Biochemist: The target is a Big-1 domain-containing protein from an Actinomycetes bacterium, possibly just one domain of it.

Target sequence: MLELLVALTLPFKAILHAPTHTPHVNTPWPISIRVTDRTGHPIRARLTMRLLLGGVPVGKVDNGRVYTFTGTWRERKGEEITFPAEGRGHRLTFEALVTARGRTVKLNYWVQPR

Starting antibody Fv, heavy (HC) and light (LC) chains each numbered sequentially: VH: QVQLVQSGAEVKKPGSSVKVSCKASGYSFTYYALHWVRQAPGQGLEWMGWIAASYDKTQYNEKFKGRVTITADKSTSTAYMELSSLRSEDTAVYYCARLPDDGDYWGQGTTVTVSS VL: DIQMTQSPSSLSASVGDRVTITCKASQNIFIYVAWYQQKPGKAPKSLISSASNLQSGVPSRFSGSGSGTDFTLTISSLQPEDFATYFCQQNDGSSATFGQGTKVEIK

The predicted pose of the binder on its target:
């Protein structure tokens, strides 16, 4: 019971909001990431993001910058992720690593640009 | 049940070429890159390159550029690695692999022996 | 390419010992490192991804830590089946370079 509880419970919630799984190529894809404790209060977190192709890292978001924020993170206007035309029709993974309260979670989100 | 099944052992002379195959099953072949990794006797793991079949995209370890060609046939879910201008130091076990983030899968290995 | 340097190249330890293997990256790779175990005559097997995420079915005596350039694999209580060679591998760049390996001998 105690071991199962530790394995199933994170000390925080992390949620990725993305506009679509099928963004148009070369079009801004605005995302946000919200991190709270289990009662919904915003907490401090760290975030880094990258793109994978078949599990292989093929690009870093914002040159691999690690963001520190409290509550909700959003990209600045004009710095949103875009997908180049070479990706049209191909499945990619957007990977966000969120660290809070000493634990790291992956928020992976498949993307197939059109 | 993901499987990667490789072609059999090869004995080659210096200056020749070898082509090793890797047939994938149990997953969507075009969704994952397939890596080639070799290991000379008593030595460590050496990454050679990968292919993402859906893109026909490859990347190679710079050490092997000009000698290695990685290809795939999507209709048979099979990847190939060809190494040319073989030398004795190319004697190794050659693996194909899906490398980790959500678990790894390795072929059984193909021994290539280069002897004069 | 990102270089991965392991130390030590080999070590001898007794059953029950705590074993620590380190890996240093030539540049900051955040937590994008994996650890593999390879037993003689077999293909490698991943133990840890993203510096500290234990893979399914891997015993809890294995753990990983580190961020940036310095990474550590720890075996808290060495068992006879842990005789093997261990490799780190960077997963930050699109190349998948490995460290040179650490051979663990049980004595």
């Amino acid at each position: 019971m105690l071991e199962l509880l530790v394995a199933l419970t994170l000390p925080f919630k992390a949620i990725l909001h993305a506009p679509t799984h099928t963004p148009h190529v070369n079009t801004p894809w605005p995302i946000s990431i919200r991190v709270t404790d289990r009662t919904g209060h915003p907490i401090r977190a760290r975030l880094t993001m990258r793109l994978l192709l078949g599990g292989v890292p093929v690009g870093k978001v914002d040159n691999g910058r690690v963001y520190t924020f409290t509550g909700t993170w959003r990209e600045r206007k004009g710095e949103e992720i875009t997908f180049p035309a070479e990706g049209r029709g191909h499945r990619l993974t957007f990977e966000a690593l969120v660290t809070a309260r000493g634990r790291t979670v992956k928020l992976n989100y498949w993307v197939q640009p059109r | 049940q993901v499987q990667l099944v490789q072609s059999g052992a090869e004995v080659k002379k210096p200056g020749s070429s070898v082509k090793v195959s890797c047939k994938a099953s149990g997953y969507s072949f075009t969704y994952y890159a397939l890596h080639w990794v070799r290991q000379a006797p008593g030595q460590g793991l050496e990454w050679m390159g990968w292919i993402a079949a859906s893109y026909d995209k490859t990347q190679y370890n710079e050490k092997f550029k000009g000698r290695v060609t990685i290809t795939a046939d999507k209709s048979t879910s099979t990847a190939y690695m060809e190494l040319s201008s073989l030398r004795s130091e190319d004697t190794a076990v050659y693996y194909c692999a899906r490398l980790p983030d959500d678990g790894d899968y390795w072929g059984q290995g193909t021994t290539v022996t280069v002897s004069s | 390419d990102i270089q991965m340097t392991q130390s030590p190249s080999s070590l001898s330890a007794s059953v029950g010992d705590r074993v620590t293997i380190t890996c240093k990256a030539s540049q900051n790779i955040f937590i994008y490192v994996a650890w593999y175990q390879q037993k003689p005559g077999k293909a490698p097997k991943s133990l840890i991804s993203s510096a500290s995420n234990l893979q399914s079915g891997v015993p809890s005596r294995f753990s990983g830590s580190g961020s940036g350039t310095d990474f550590t694999l720890t075996i808290s209580s060495l068992q006879p089946e842990d005789f093997a060679t261990y490799f780190c591998q960077q997963n930050d760049g699109s190349s998948a370079t490995f460290g040179q390996g650490t051979k663990v001998e049980i004595k």

Structural biologist: All structures and binding effects here come from computer modelling rather than measurement.

Biochemist: What happens when HC Y31R is paired with LC D92G?

Structural biologist: HC Tyr31 in CDR-H1 rests against target Arg91, and LC Asp92 in CDR-L3 forms a salt bridge with target Lys60. The pair is predicted to diminish binding. The new arginine sits near another positive charge, target Arg91, while the glycine gives up the bridge. Either could be responsible.

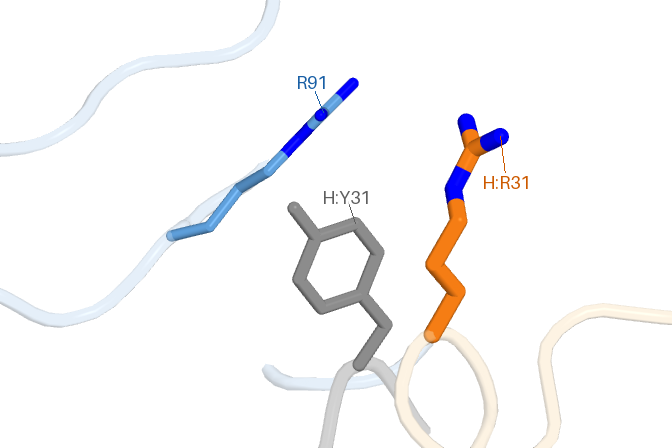
HC Y31R beside target Arg91, with the old side chain gray, the new one orange and the target blue. Here and below, any dashes link polar atoms that lie close in one sampled model; the text follows the consensus of the predictions, so the two can differ.

Biochemist: How about HC Y55W, in CDR-H2?

Structural biologist: The tyrosine lies against target Leu53 and His90. This substitution is predicted to stabilize the complex and joins the running best. Tryptophan keeps those contacts and reaches target Gly87 and Leu92, so its broader ring probably buries more surface.

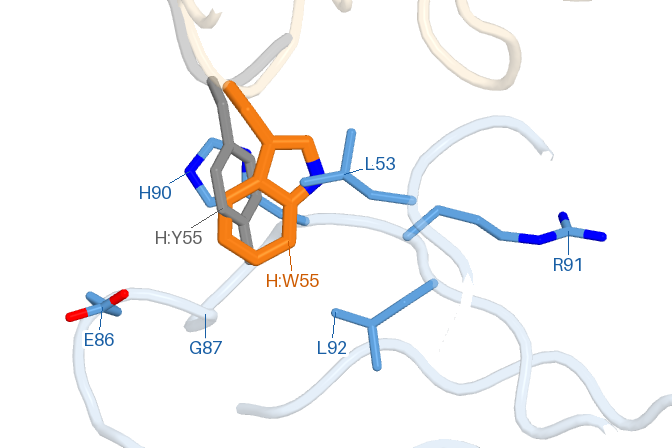
HC Y55W with target Leu53, Glu86, Gly87, His90, Arg91 and Leu92.

Biochemist: And HC W55I at that same position?

Structural biologist: That replaces the ring spanning target Leu53, Gly87, His90 and Leu92. Binding is predicted to diminish sharply. Isoleucine reaches only Leu53 and His90, and LC Asn91 loses touch with target Pro57. Hydrophobicity alone seems a poor substitute for a wide, flat ring.

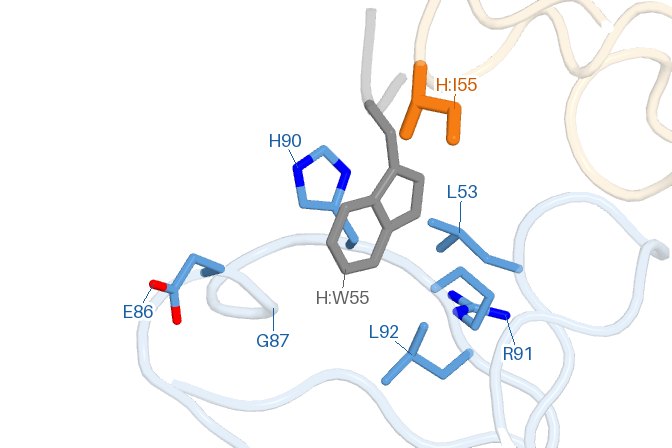
HC W55I with target Leu53, Glu86, Gly87, His90, Arg91 and Leu92.

Biochemist: What does LC A96Y do in CDR-L3?

Structural biologist: The alanine has no consistent contact with the target. Tyrosine is predicted to boost binding and is carried forward. It settles against target Pro57, which LC Asn91 stops touching, and LC Ser94 gains a backbone hydrogen bond to that proline. Aromatic rings pair well with proline, which may explain the gain.

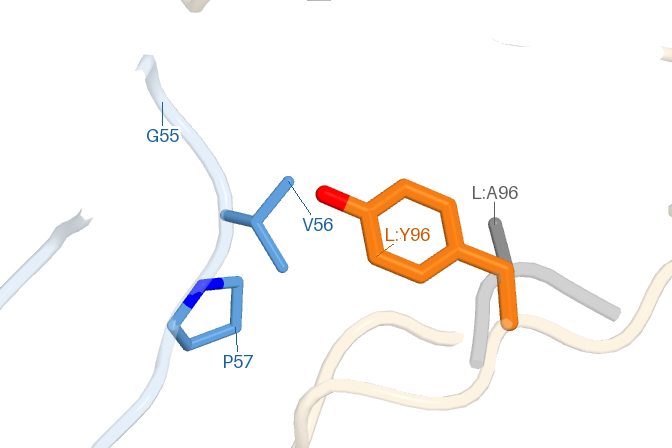
LC A96Y with target Gly55, Val56 and Pro57.

Biochemist: Suppose HC Y31W is combined with LC N91V.

Structural biologist: HC Tyr31 now both touches and hydrogen-bonds to target Arg91, while LC Asn91 in CDR-L3 has a backbone hydrogen bond with target Arg50. Together the substitutions are predicted to destabilize the complex severely. No reliable binding arrangement emerges, so I cannot describe new contacts or separate their effects.

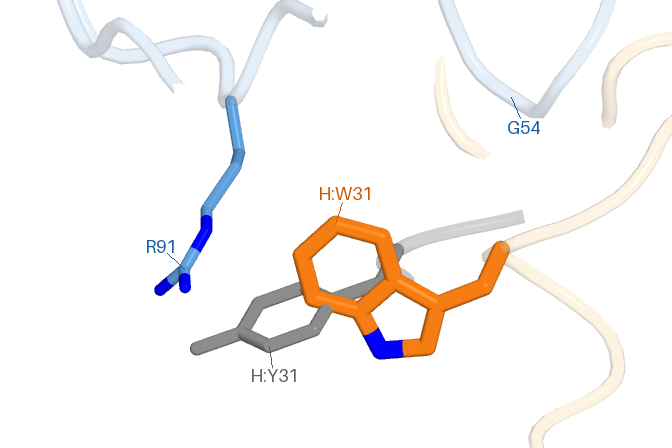
HC Y31W with target Gly54 and Arg91.

Biochemist: How does HC W55I fare with LC Tyr96 in place?

Structural biologist: Here the tryptophan covers target Leu53, Glu86, Gly87, His90 and Leu92, and hydrogen-bonds to the target's Arg91 backbone. The mutant is predicted to diminish binding, though less drastically than before. Isoleucine again retains only Leu53 and His90, and HC Ser54 loses its backbone hydrogen bond with target His90. Reach and the ring's NH may both matter.

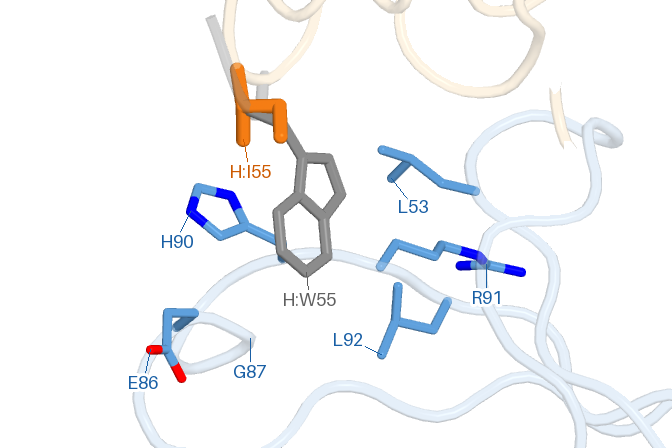
HC W55I in the LC Tyr96 background, with target Leu53, Glu86, Gly87, His90, Arg91 and Leu92.

Biochemist: What about LC N91Y by itself?

Structural biologist: The asparagine has that backbone hydrogen bond with target Arg50. Tyrosine is predicted to destabilize the complex greatly. The bond survives and some contacts appear elsewhere, but HC Trp55 loses target Gly87, Leu92 and the Arg91 backbone. Perhaps the bulkier residue disturbs how the whole antibody sits.

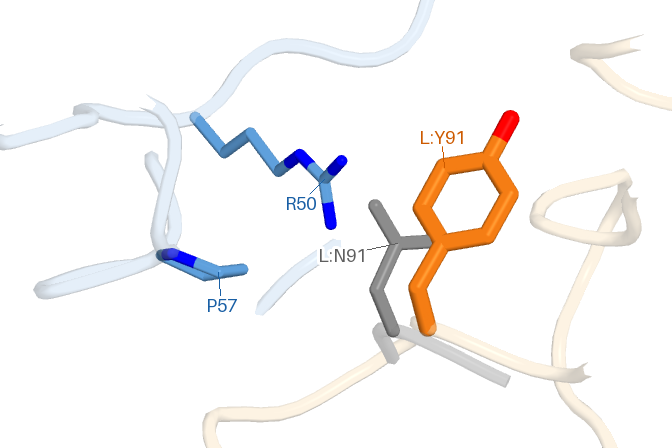
LC N91Y with target Arg50 and Pro57.

Biochemist: And HC W50I, in CDR-H2?

Structural biologist: This tryptophan leans on target Val56. Replacing it is predicted to diminish binding steeply. The modelling finds no dependable pose, so I can only guess that the ring both covers the valine and supports the neighboring loops.

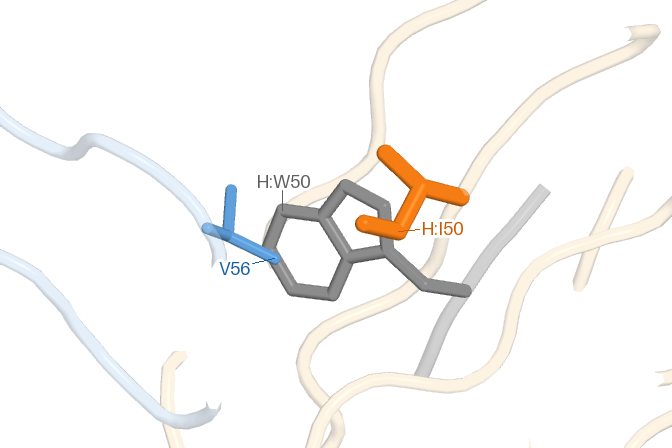
HC W50I with target Val56.

Biochemist: Where does HC A33Q lead?

Structural biologist: This CDR-H1 alanine nestles against target Gly54, and their backbones share a hydrogen bond. Glutamine is predicted to be strongly destabilizing. Its contacts are uncertain because the complex cannot be placed with confidence, but such a close backbone approach plausibly leaves no room for a long side chain.

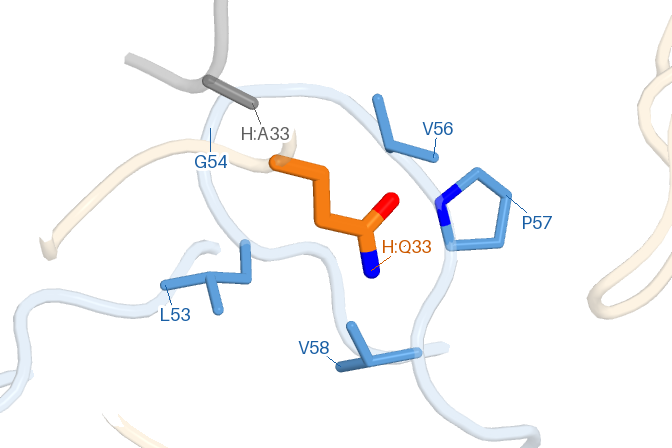
HC A33Q with target Leu53, Gly54, Val56, Pro57 and Val58.

Biochemist: What is the effect of LC Y32T, in CDR-L1?

Structural biologist: The tyrosine lies across target Arg50 and Leu97. Threonine is predicted to diminish binding. It only grazes them, and despite new light-chain contacts elsewhere, HC Ser54 and Trp55 lose hydrogen bonds. A ring probably suits this spot because it can meet both an arginine's flat charged group and a greasy leucine.

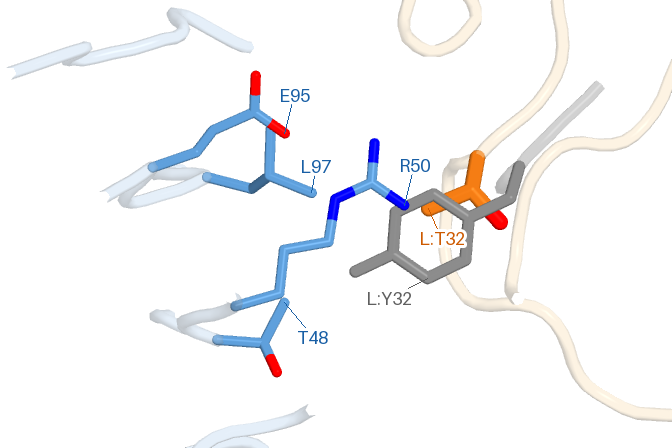
LC Y32T with target Thr48, Arg50, Glu95 and Leu97.

Biochemist: How does LC D92A do alone?

Structural biologist: The aspartate pairs with target Lys60. Swapping it is predicted to destabilize the complex. Alanine just brushes target Arg50 and Pro57 and cannot form a salt bridge. That points to the negative charge being useful, consistent with the earlier mutant containing LC D92G.

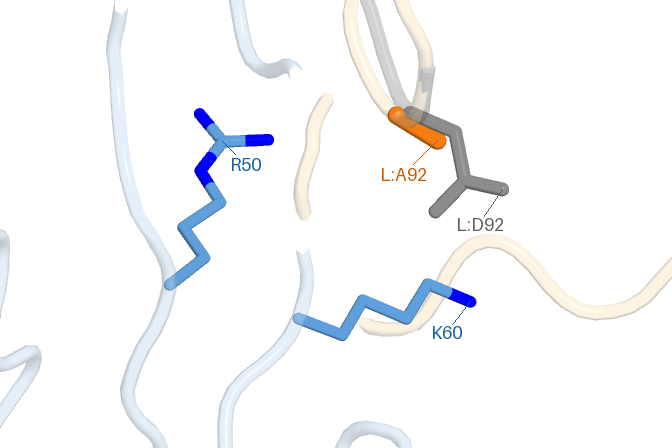
LC D92A with target Arg50 and Lys60.

Biochemist: And next door, LC G93T?

Structural biologist: The glycine hardly meets target Pro57. Threonine is predicted to boost binding, so this mutant becomes the running best. It scarcely touches the proline either, but HC Trp50 gains target Val58, LC Phe30 gains target Leu97, and LC Ile31 gains target Thr104. The benefit may be indirect, through a less flexible CDR-L3.

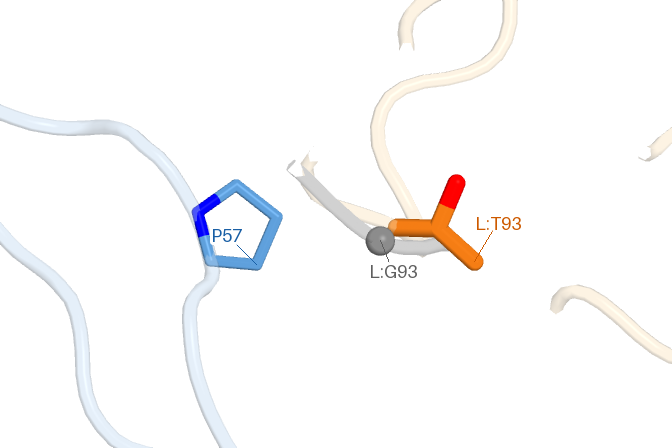
LC G93T with target Pro57.

Biochemist: What about LC S94G in the same loop?

Structural biologist: The serine's backbone hydrogen-bonds to that of target Pro57. Predicted binding is essentially unchanged, and the running best keeps serine. Glycine loses the bond, and HC Tyr31 slips off target Arg91, but gains such as a backbone hydrogen bond between LC Asp92 and target Arg50 may compensate.

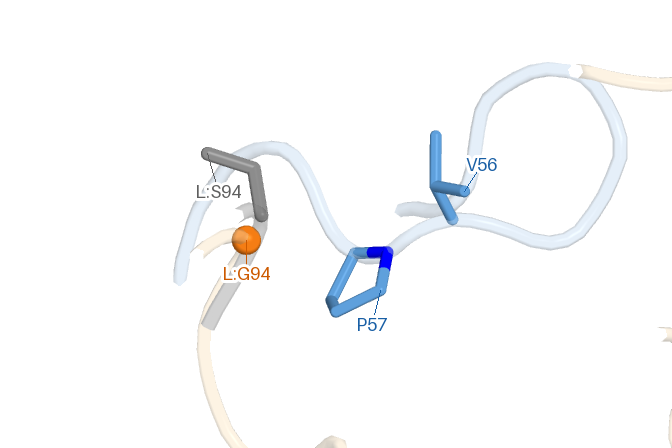
LC S94G with target Val56 and Pro57.

Biochemist: Take HC S54G together with LC I31L.

Structural biologist: HC Ser54 in CDR-H2 has a backbone hydrogen bond with target His90, and LC Ile31 in CDR-L1 touches target Leu97 and Thr104. The predicted effect is about neutral, and neither is kept. Glycine makes no lasting contact, and leucine holds only Leu97. The antibody shifts, with HC Trp55 trading target Gly87 and Leu92 for Gly54 and Arg91, so losses and gains may cancel.

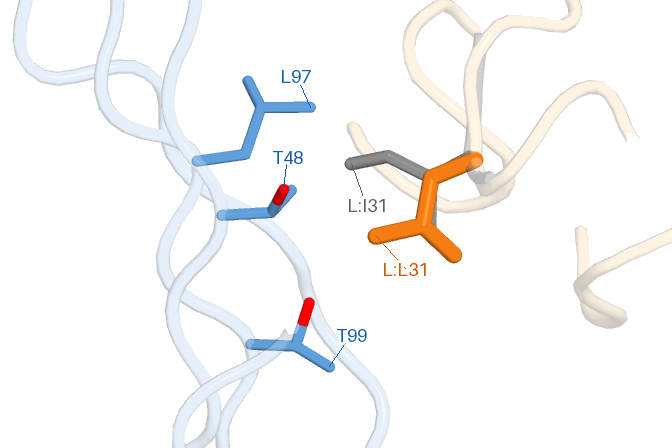
LC I31L with target Thr48, Leu97 and Thr99, the old binder overlaid on the new pose.

Biochemist: What comes of HC A52I with LC T93S?

Structural biologist: HC Ala52 in CDR-H2 makes no persistent target contact, and LC Thr93 only skims target Pro57. The combination is predicted to stabilize the complex, and both enter the running best. Isoleucine reaches target Leu53, while serine remains peripheral. Nearby contacts rearrange, with HC Trp55 gaining target Val58 and losing Gly87. Added hydrophobic packing is a plausible cause, though neither substitution is assessed alone.

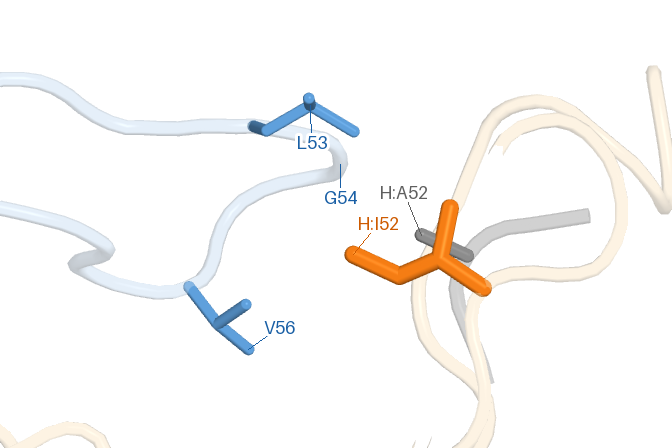
HC A52I with target Leu53, Gly54 and Val56.

Biochemist: And LC S50K, in CDR-L2?

Structural biologist: The serine hydrogen-bonds to target Lys106. Lysine is predicted to diminish binding. It forms a salt bridge with target Glu95 and touches Leu97, but it also approaches target Arg50 and gives up the serine's bond, while LC Phe30 loses target Thr48 and Leu97. Repulsion and lost contacts probably outweigh the bridge.

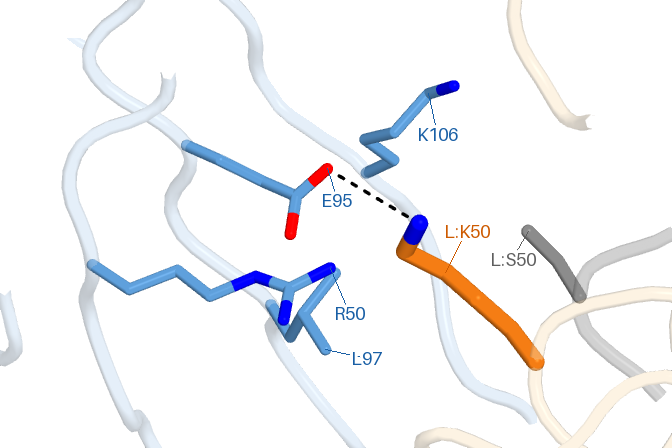
LC S50K with target Arg50, Glu95, Leu97 and Lys106.

Biochemist: Which design comes out best overall?

Structural biologist: The one carrying HC A52I and Y55W with LC G93S and A96Y. Its interface is modelled with confidence, and it is predicted to bind far better than the starting antibody.

Final sequence: VH: QVQLVQSGAEVKKPGSSVKVSCKASGYSFTYYALHWVRQAPGQGLEWMGWIIASWDKTQYNEKFKGRVTITADKSTSTAYMELSSLRSEDTAVYYCARLPDDGDYWGQGTTVTVSS VL: DIQMTQSPSSLSASVGDRVTITCKASQNIFIYVAWYQQKPGKAPKSLISSASNLQSGVPSRFSGSGSGTDFTLTISSLQPEDFATYFCQQNDSSSYTFGQGTKVEIK

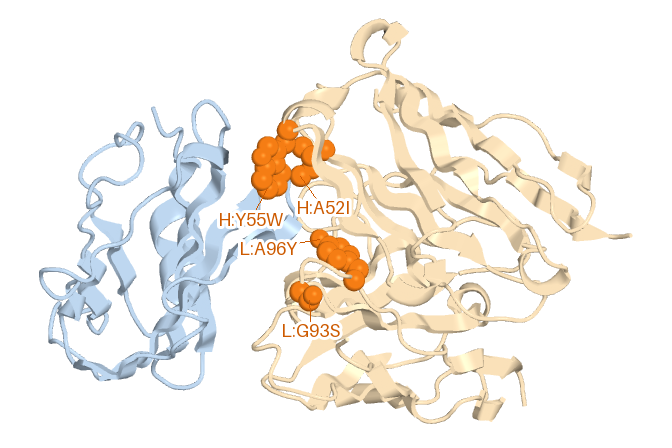
The whole final complex, with the target pale blue, the binder pale orange and side chains that differ from the start as orange spheres.

Biochemist: So what does this target want from a binder?

Structural biologist: The predictions favor hydrophobic, largely aromatic coverage of the target's stretch from Leu53 to Val58. That means HC Trp55 over Leu53 and His90, HC Trp50 on Val56, LC Tyr96 on Val56 and Pro57, and probably HC Ile52 on Leu53. Around target Leu97, they favor the ring of LC Tyr32, which also hydrogen-bonds to target Arg50 and Glu95, with LC Phe30 and Ile31 alongside.

Acidic or small polar groups suit the target's lysines: LC Asp92 for Lys60, and LC Ser50 and HC Asp101 for Lys106. HC Tyr31 on target Arg91 and the salt bridge from HC Lys57 to target Glu86 also feature, though their individual worth is unknown.

The predictions favor keeping HC Ala33 small and LC Asn91 compact, with serine or threonine at LC position 93. They argue against shrinking the key aromatic rings, removing the charge facing target Lys60, or placing positive side chains near target Arg50 and, less certainly, Arg91.